Engineer: How does an antibody grip a strand where a bulky tryptophan sits beside a lysine, with a phenylalanine and acidic side chains nearby? That is the problem posed by this ferrous iron transporter FeoA-like domain-containing protein from Eubacteriales.

The target sequence is: MYALSKAQAGDICTIKWMFGLPEAVDFLRQHHVEEGETIQVIRKLRDSLIIGVQNERVALGKEIADRIQV

The starting Fv is: VH: QVELVQSGAEVKKPGESLKISCKGSGYTFTDYLLGWVRQAPGKGLEWMGIIQPEYSGKRYSPSFQGQVTISADKSISTAYLQWSSLKASDTAMYYCATTPDHETGREYWGQGTLVTVSS VL: DIALTQPASVSGSPGQSITISCTGTSSDVGRFDDVSWYQQHPGKAPKLMIYDVSNRGSGVSNRFSGSKSGNTASLTISGLQAEDEADYYCSSLIPRLQRPVFGGGTKLTVL

Modelled complex:
Amino acid sequence: MYALSKAQAGDICTIKWMFGLPEAVDFLRQHHVEEGETIQVIRKLRDSLIIGVQNERVALGKEIADRIQV
Amino acid sequence: QVELVQSGAEVKKPGESLKISCKGSGYTFTDYLLGWVRQAPGKGLEWMGIIQPEYSGKRYSPSFQGQVTISADKSISTAYLQWSSLKASDTAMYYCATTPDHETGREYWGQGTLVTVSS
Amino acid sequence: DIALTQPASVSGSPGQSITISCTGTSSDVGRFDDVSWYQQHPGKAPKLMIYDVSNRGSGVSNRFSGSKSGNTASLTISGLQAEDEADYYCSSLIPRLQRPVFGGGTKLTVL
């Protein structure tokens, strides 16, 4: 298990735990980014990650990705 | 290189408090989850919980929620497992473990801390 | 709650192959995409042998292999040796619970 911020582009991960402020976690759940969901890392940028989840792409800041365990 | 060193064996009486430790070295302690595992004498492994030391994010197995406290001191790269009031059923070997090299299949375990609680 | 079921014991002779099963129960068992296998010799900490169903841990002999079918993961040890005599545990993250669970363990005896 490791932080999502350490994943590589192309990796397929299952979100195991999400830590962080309740508002941030609730916003992510609205976009299907939640514990148990399978995601793919599409691209790594300097301070963010673009992931694919279901039929959408979500941009995650480094601080958020540091607090997601996969 | 990577090493988890646990505190020494403990012999305690029911009702006493206890805090055991797991010191990490050879890796960036705050970057990785650290887990605790219990093994009662002659029994199997039981996952107790984890901590992310950077921000103290924690998860407990329901069997241990409210029974123990997991904590860490980042300044000395040390995690703790703590009981406020020991029971005889807490007699077990306790291991800490971490996986800093997730892509290479390397997982590191402490040597274990034997806790014996008897009247 | 959720159990990972392993046989209590298995045995084999030197040079043979043996398989240890790990079966999840009912709809509470996840996808079994993250099954790990641990070897534990008496008085020693567990050692990671297999992760993510079939990937060998660092320094683990290719005599150890992992697989799954449906709700059952398997650890296979080929060319059985005396030092393989140990307890073996499977582990998986259970999706409903979002936490790891260990199987009950299997004692391997080399006769």

Analyst: All structures and outcomes here come from computation, not from experiment. Numbering runs sequentially along each chain. Initially, VH Leu33, Trp47, Ile50 and Arg59 and VL Pro100 surround target Trp17, while VH Asp31 and Arg59 form salt bridges with target Lys6 and Glu35, respectively. This design is our first reference.

Engineer: What happens with VH Tyr55 to His and VL Arg31 to Thr?

Analyst: Predicted affinity falls sharply. VH Tyr55 lies against target Phe19 and Arg67, whereas VL Arg31 only grazes target Thr14 and Thr38. The smaller ring may cover its patch poorly, but the candidate has no reliable pose to inspect.

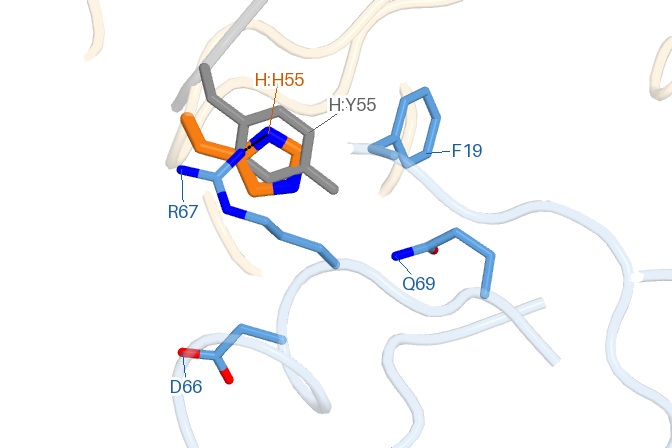
VH Tyr55 to His, with the old side chain gray, the new one orange, and target Phe19, Asp66, Arg67 and Gln69 blue. Each close-up shows one of several predicted models, with close polar atoms joined by dashes; the description keeps to bonds found in a majority of the models.

Engineer: And VH Tyr55 to Val with VL Arg31 to Ala?

Analyst: That comes out behind in the prediction. Its placement is uncertain, though valine plausibly lacks the reach to span target Phe19 and Arg67.

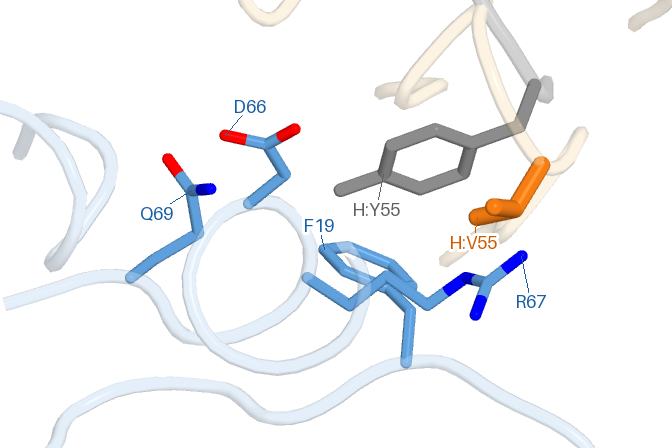
VH Tyr55 to Val, beside target Phe19, Asp66, Arg67 and Gln69.

Engineer: What about VH Leu33 to Ser and VL Leu93 to Gln?

Analyst: The modelled interface deteriorates. VH Leu33 contacts target Met1, Trp17 and Gln69, and VL Leu93 meets target Lys16. Polar replacements probably sacrifice hydrophobic packing, although no dependable pose emerges.

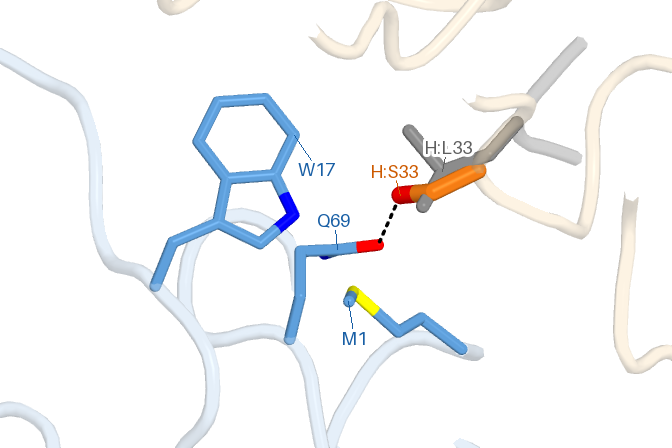
VH Leu33 to Ser, with target Met1, Trp17 and Gln69.

Engineer: How do VH Lys58 to Thr and VL Arg99 to Lys fare?

Analyst: Predicted affinity is essentially unchanged, so the reference stays. Before and after, the VH position only brushes target Phe19 and the VL position target Trp17. VL Leu93 gains contact with that tryptophan, without evident benefit.

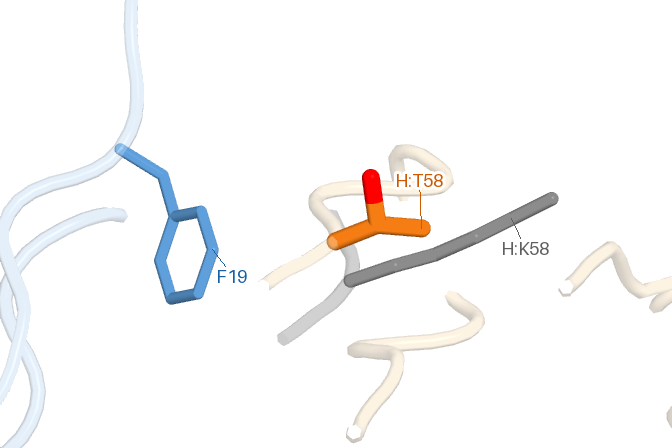
VH Lys58 to Thr, near target Phe19.

Engineer: Suppose we take VH Tyr55 to Asp and VL Gln98 to Asn?

Analyst: Predicted affinity falls. In the reference, VL Gln98 rests against target Glu35 and makes a backbone hydrogen bond to target Trp17. Shortening it, or losing the VH ring, could be responsible; the new arrangement is unresolved.

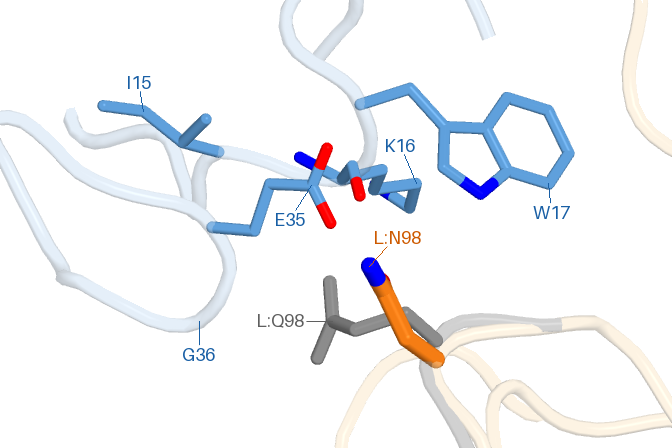
VL Gln98 to Asn, overlaid on the earlier pose near target Lys16, Trp17 and Glu35.

Engineer: What of VH His102 to Tyr with VL Gln98 to Glu?

Analyst: It comes out far behind in the prediction, with no trustworthy pose. Glutamate may be repelled by target Glu35, and tyrosine may crowd the spot where VH His102 meets target Tyr2.

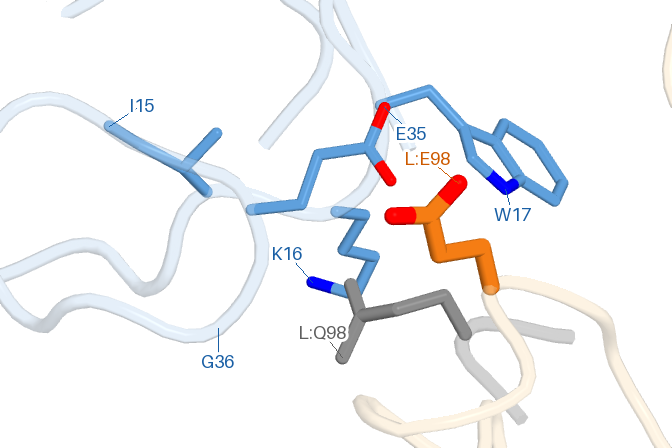
VL Gln98 to Glu, overlaid on the earlier pose near target Lys16, Trp17 and Glu35.

Engineer: And VH Tyr55 to Trp, VH Lys58 to Leu and VL Gln98 to Trp together?

Analyst: The prediction is about level, and the reference stands. VH Trp55 keeps target Phe19 and Arg67 and adds Asp66, suggesting that another large aromatic fits, while VH Leu58 remains peripheral. VL Trp98 leaves target Glu35 for Thr14, Lys16 and Trp17, and VL Leu97 takes over the backbone hydrogen bond.

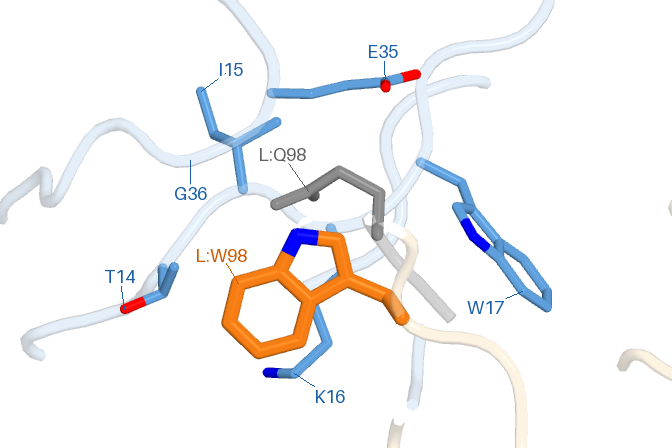
VL Gln98 to Trp, with target Thr14, Lys16, Trp17 and Glu35.

Engineer: What do VH Tyr32 to Arg and VL Gln98 to His do?

Analyst: The modelled interface improves, making this the reference. VL His98 touches and hydrogen-bonds to target Glu35, giving up the backbone bond to target Trp17. VH Tyr32 only skimmed target Lys6, and the arginine has no lasting contact. Target Phe19 moves from VH Tyr55 and Arg59 to VH Leu33, Ile50 and Gln52. The new bond or this repacking may help, but neither mutation is isolated.

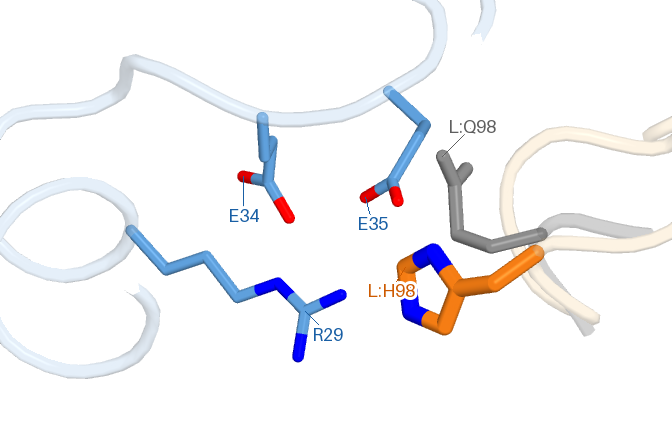
VL Gln98 to His near target Arg29, Glu34 and Glu35, with the old binder overlaid on the new pose.

Engineer: How about VL Val29 to Ile, Ile94 to Ala and His98 to Gln?

Analyst: Predicted affinity falls. VL positions 29 and 94 have no steady target contact either way. VL Gln98 retains the hydrogen bond to target Glu35 and leans on target Trp17. However, VH Trp47 loses target Trp17 and VH Ile50 loses target Phe19, which may explain the decline.

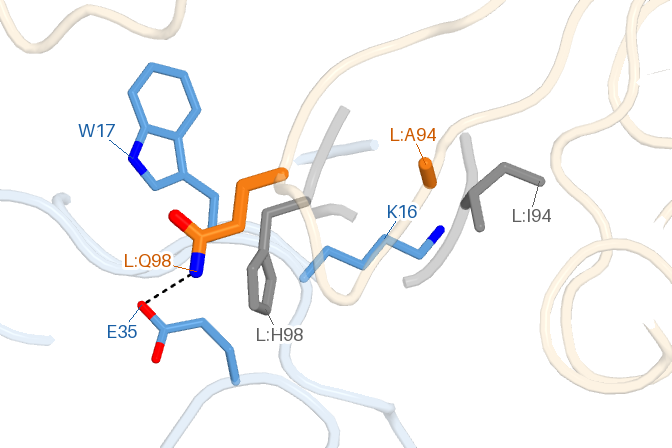
VL His98 to Gln and Ile94 to Ala, with target Lys16, Trp17 and Glu35 and the old binder overlaid on the new pose.

Engineer: And VL Asp52 to Gly with VL Leu93 to Ile?

Analyst: The modelled interface deteriorates. Glycine removes a salt bridge to target Lys16, though VL Asp33 forms another. VL Ile93 keeps target Lys16 but trades Trp17 for Met1. The pose shifts, and VH loses some packing on target Trp17 and Phe19, which the replacement bridge apparently cannot offset.

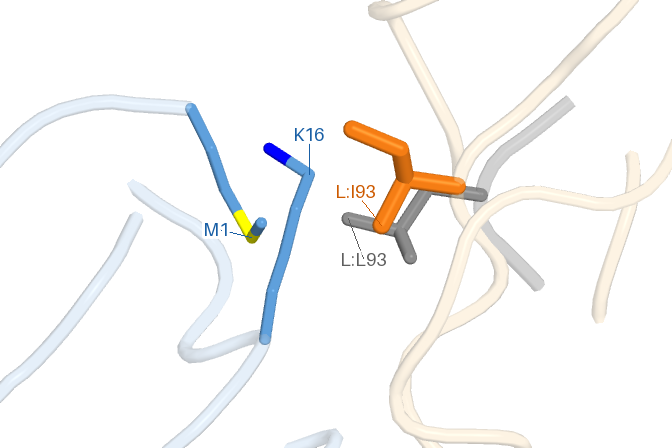
VL Leu93 to Ile near target Met1 and Lys16, with the old binder overlaid on the new pose.

Engineer: What follows from VL His98 to Gln and Pro100 to Glu?

Analyst: Predicted affinity rises, and both mutations enter the reference. VL Gln98 now hydrogen-bonds to the backbone of target Lys16 and Met18 while touching Trp17 and Glu35. An amide, being both donor and acceptor, suits exposed backbone. VL Glu100 lies against target Trp17 as proline did, and target Phe19 returns to VH Tyr55 and Arg59. Glutamine also appeared in a losing candidate, so its value probably depends on its surroundings.

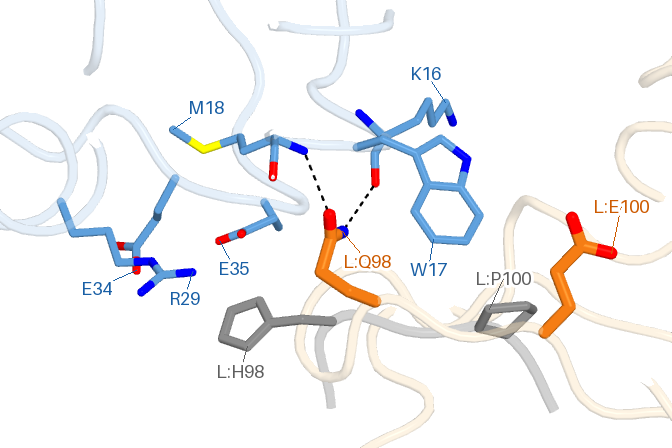
VL His98 to Gln and Pro100 to Glu, with target Lys16, Trp17, Met18 and Glu35.

Engineer: What about VH Thr104 to Asp with VL Val29 to Ile and Ile94 to Ala?

Analyst: This comes out ahead in the prediction and becomes the reference. None of these positions steadily touches the target, before or after, so the effect seems indirect. VL Phe32 gains target Thr14 and Gly36, and VL Pro95 gains target Lys16, while VL Gln98 loses its bond to target Met18. The same VL pair was in an earlier losing candidate, and the contacts cannot assign the credit.

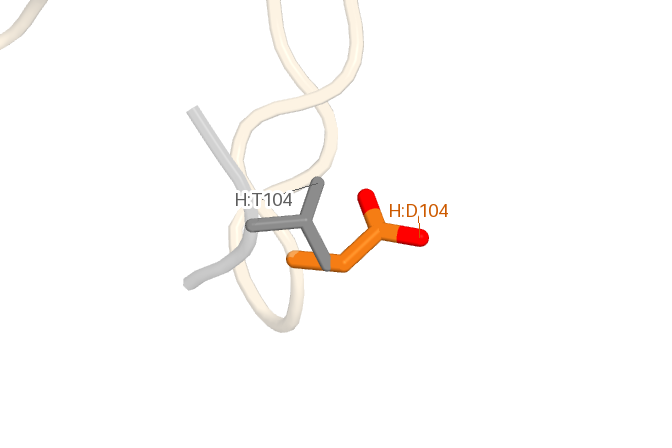
VH Thr104 to Asp, with no target residue close enough to draw.

Engineer: How do VH Lys58 to Ile and VL Leu93 to Gln compare?

Analyst: Predicted affinity falls. VH position 58 still just grazes target Phe19. VL Leu93 was packed against target Lys16 and Trp17, whereas glutamine merely brushes them and Met1, making that loss the likelier cause.

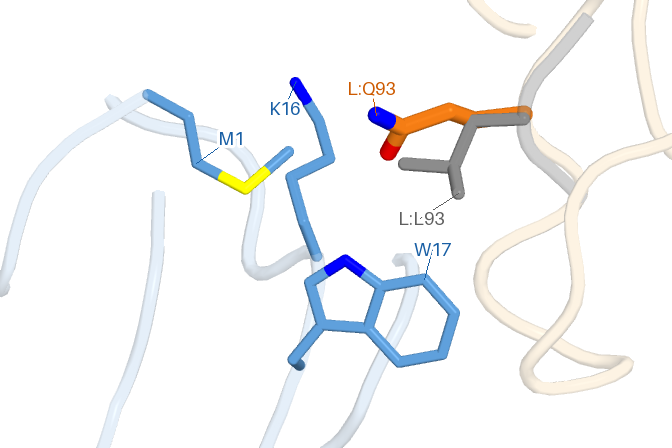
VL Leu93 to Gln, with target Met1, Lys16 and Trp17.

Engineer: And VH Asp31 to Val with VL Arg99 to Trp?

Analyst: The modelled interface deteriorates badly, leaving no credible pose. Valine cannot keep the salt bridge to target Lys6. VL Arg99 hardly touches target Trp17, but a bulky ring there could also disturb the loop.

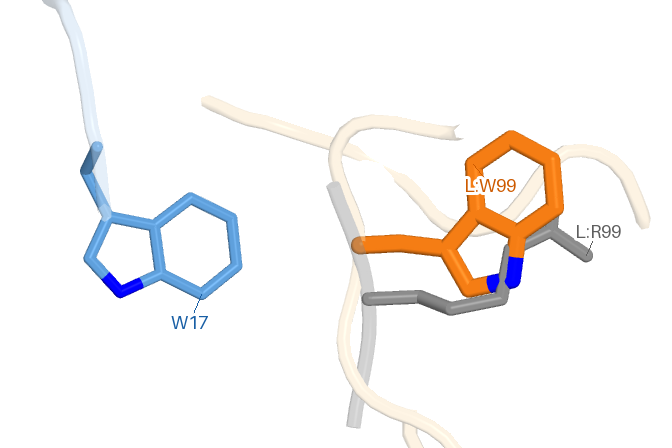
VL Arg99 to Trp, near target Trp17.

Engineer: What happens with VH Tyr55 to Leu and VL Phe32 to His?

Analyst: Predicted affinity falls steeply. VH Leu55 touches target Asp66 and Arg67 but misses Phe19, and VL His32 keeps target Gly36 but loses Thr14. Both changes plausibly give up useful aromatic surface.

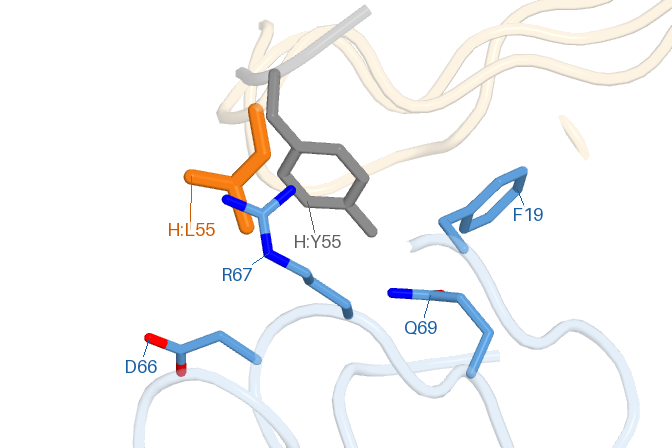
VH Tyr55 to Leu, with target Phe19, Asp66, Arg67 and Gln69.

Engineer: And VH Tyr55 to Leu with VL Pro95 to Ser and Arg96 to Tyr?

Analyst: That lands far behind in the prediction, with its placement unsettled. In the reference, VL Pro95 sits against target Lys16 and Glu35, and VL Arg96 forms a salt bridge with target Glu37. Losing that charge, the rigid proline or the VH ring could each contribute.

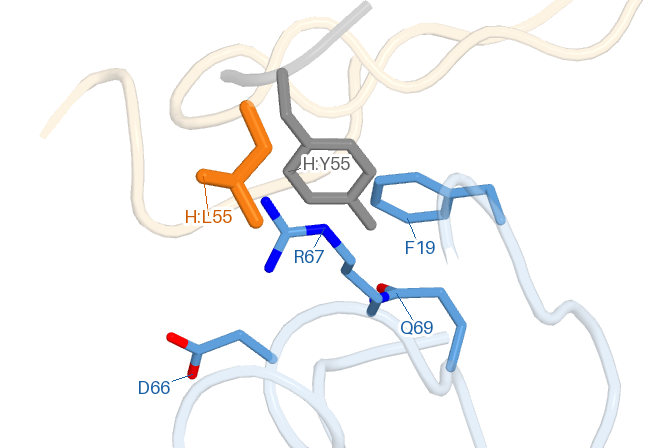
VH Tyr55 to Leu in this candidate, beside target Phe19, Asp66, Arg67 and Gln69.

Engineer: Which design is best overall?

Analyst: The one carrying VH Tyr32 to Arg and Thr104 to Asp, plus VL Val29 to Ile, Ile94 to Ala and Pro100 to Glu. It comes out far ahead of the start in the prediction, with a confidently modelled interface.

Its sequence is: VH: QVELVQSGAEVKKPGESLKISCKGSGYTFTDRLLGWVRQAPGKGLEWMGIIQPEYSGKRYSPSFQGQVTISADKSISTAYLQWSSLKASDTAMYYCATTPDHEDGREYWGQGTLVTVSS VL: DIALTQPASVSGSPGQSITISCTGTSSDIGRFDDVSWYQQHPGKAPKLMIYDVSNRGSGVSNRFSGSKSGNTASLTISGLQAEDEADYYCSSLAPRLQREVFGGGTKLTVL

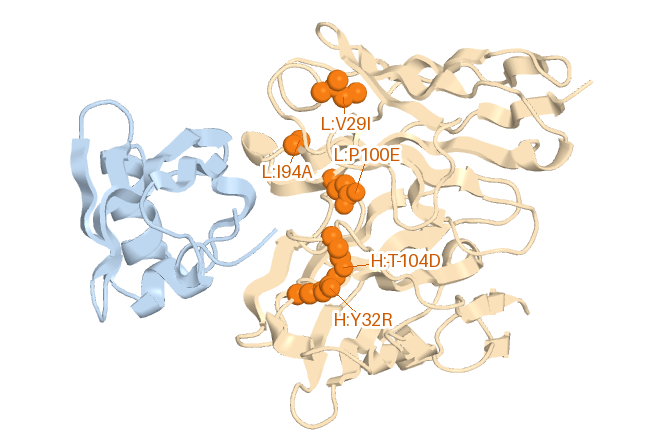
The whole final complex, with the target pale blue, the binder pale orange and side chains that differ from the start as orange spheres.

Engineer: So what does this target want from a binder?

Analyst: The predictions favor enclosing target Trp17 with hydrophobic VH Leu33, Trp47 and Ile50 and VL Leu93, alongside VH Arg59, which also hydrogen-bonds to the target backbone. They favor a large aromatic at VH 55 across target Phe19 and Arg67, rings at VL Phe32, VL Pro95 and VH His102, and glutamine or histidine at VL 98 beside target Glu35. Complementary charges surround this core: VH Asp31 with target Lys6, VL Asp34 with target Lys16, and VL Arg96 with target Glu37.

Because the mutations come in groups, advice on single positions remains an inference. Still, the predictions argue against shrinking VH Tyr55, making the core leucines polar, placing an acid at VL 98, or removing the charged partners of target Lys6, Lys16 and Glu37.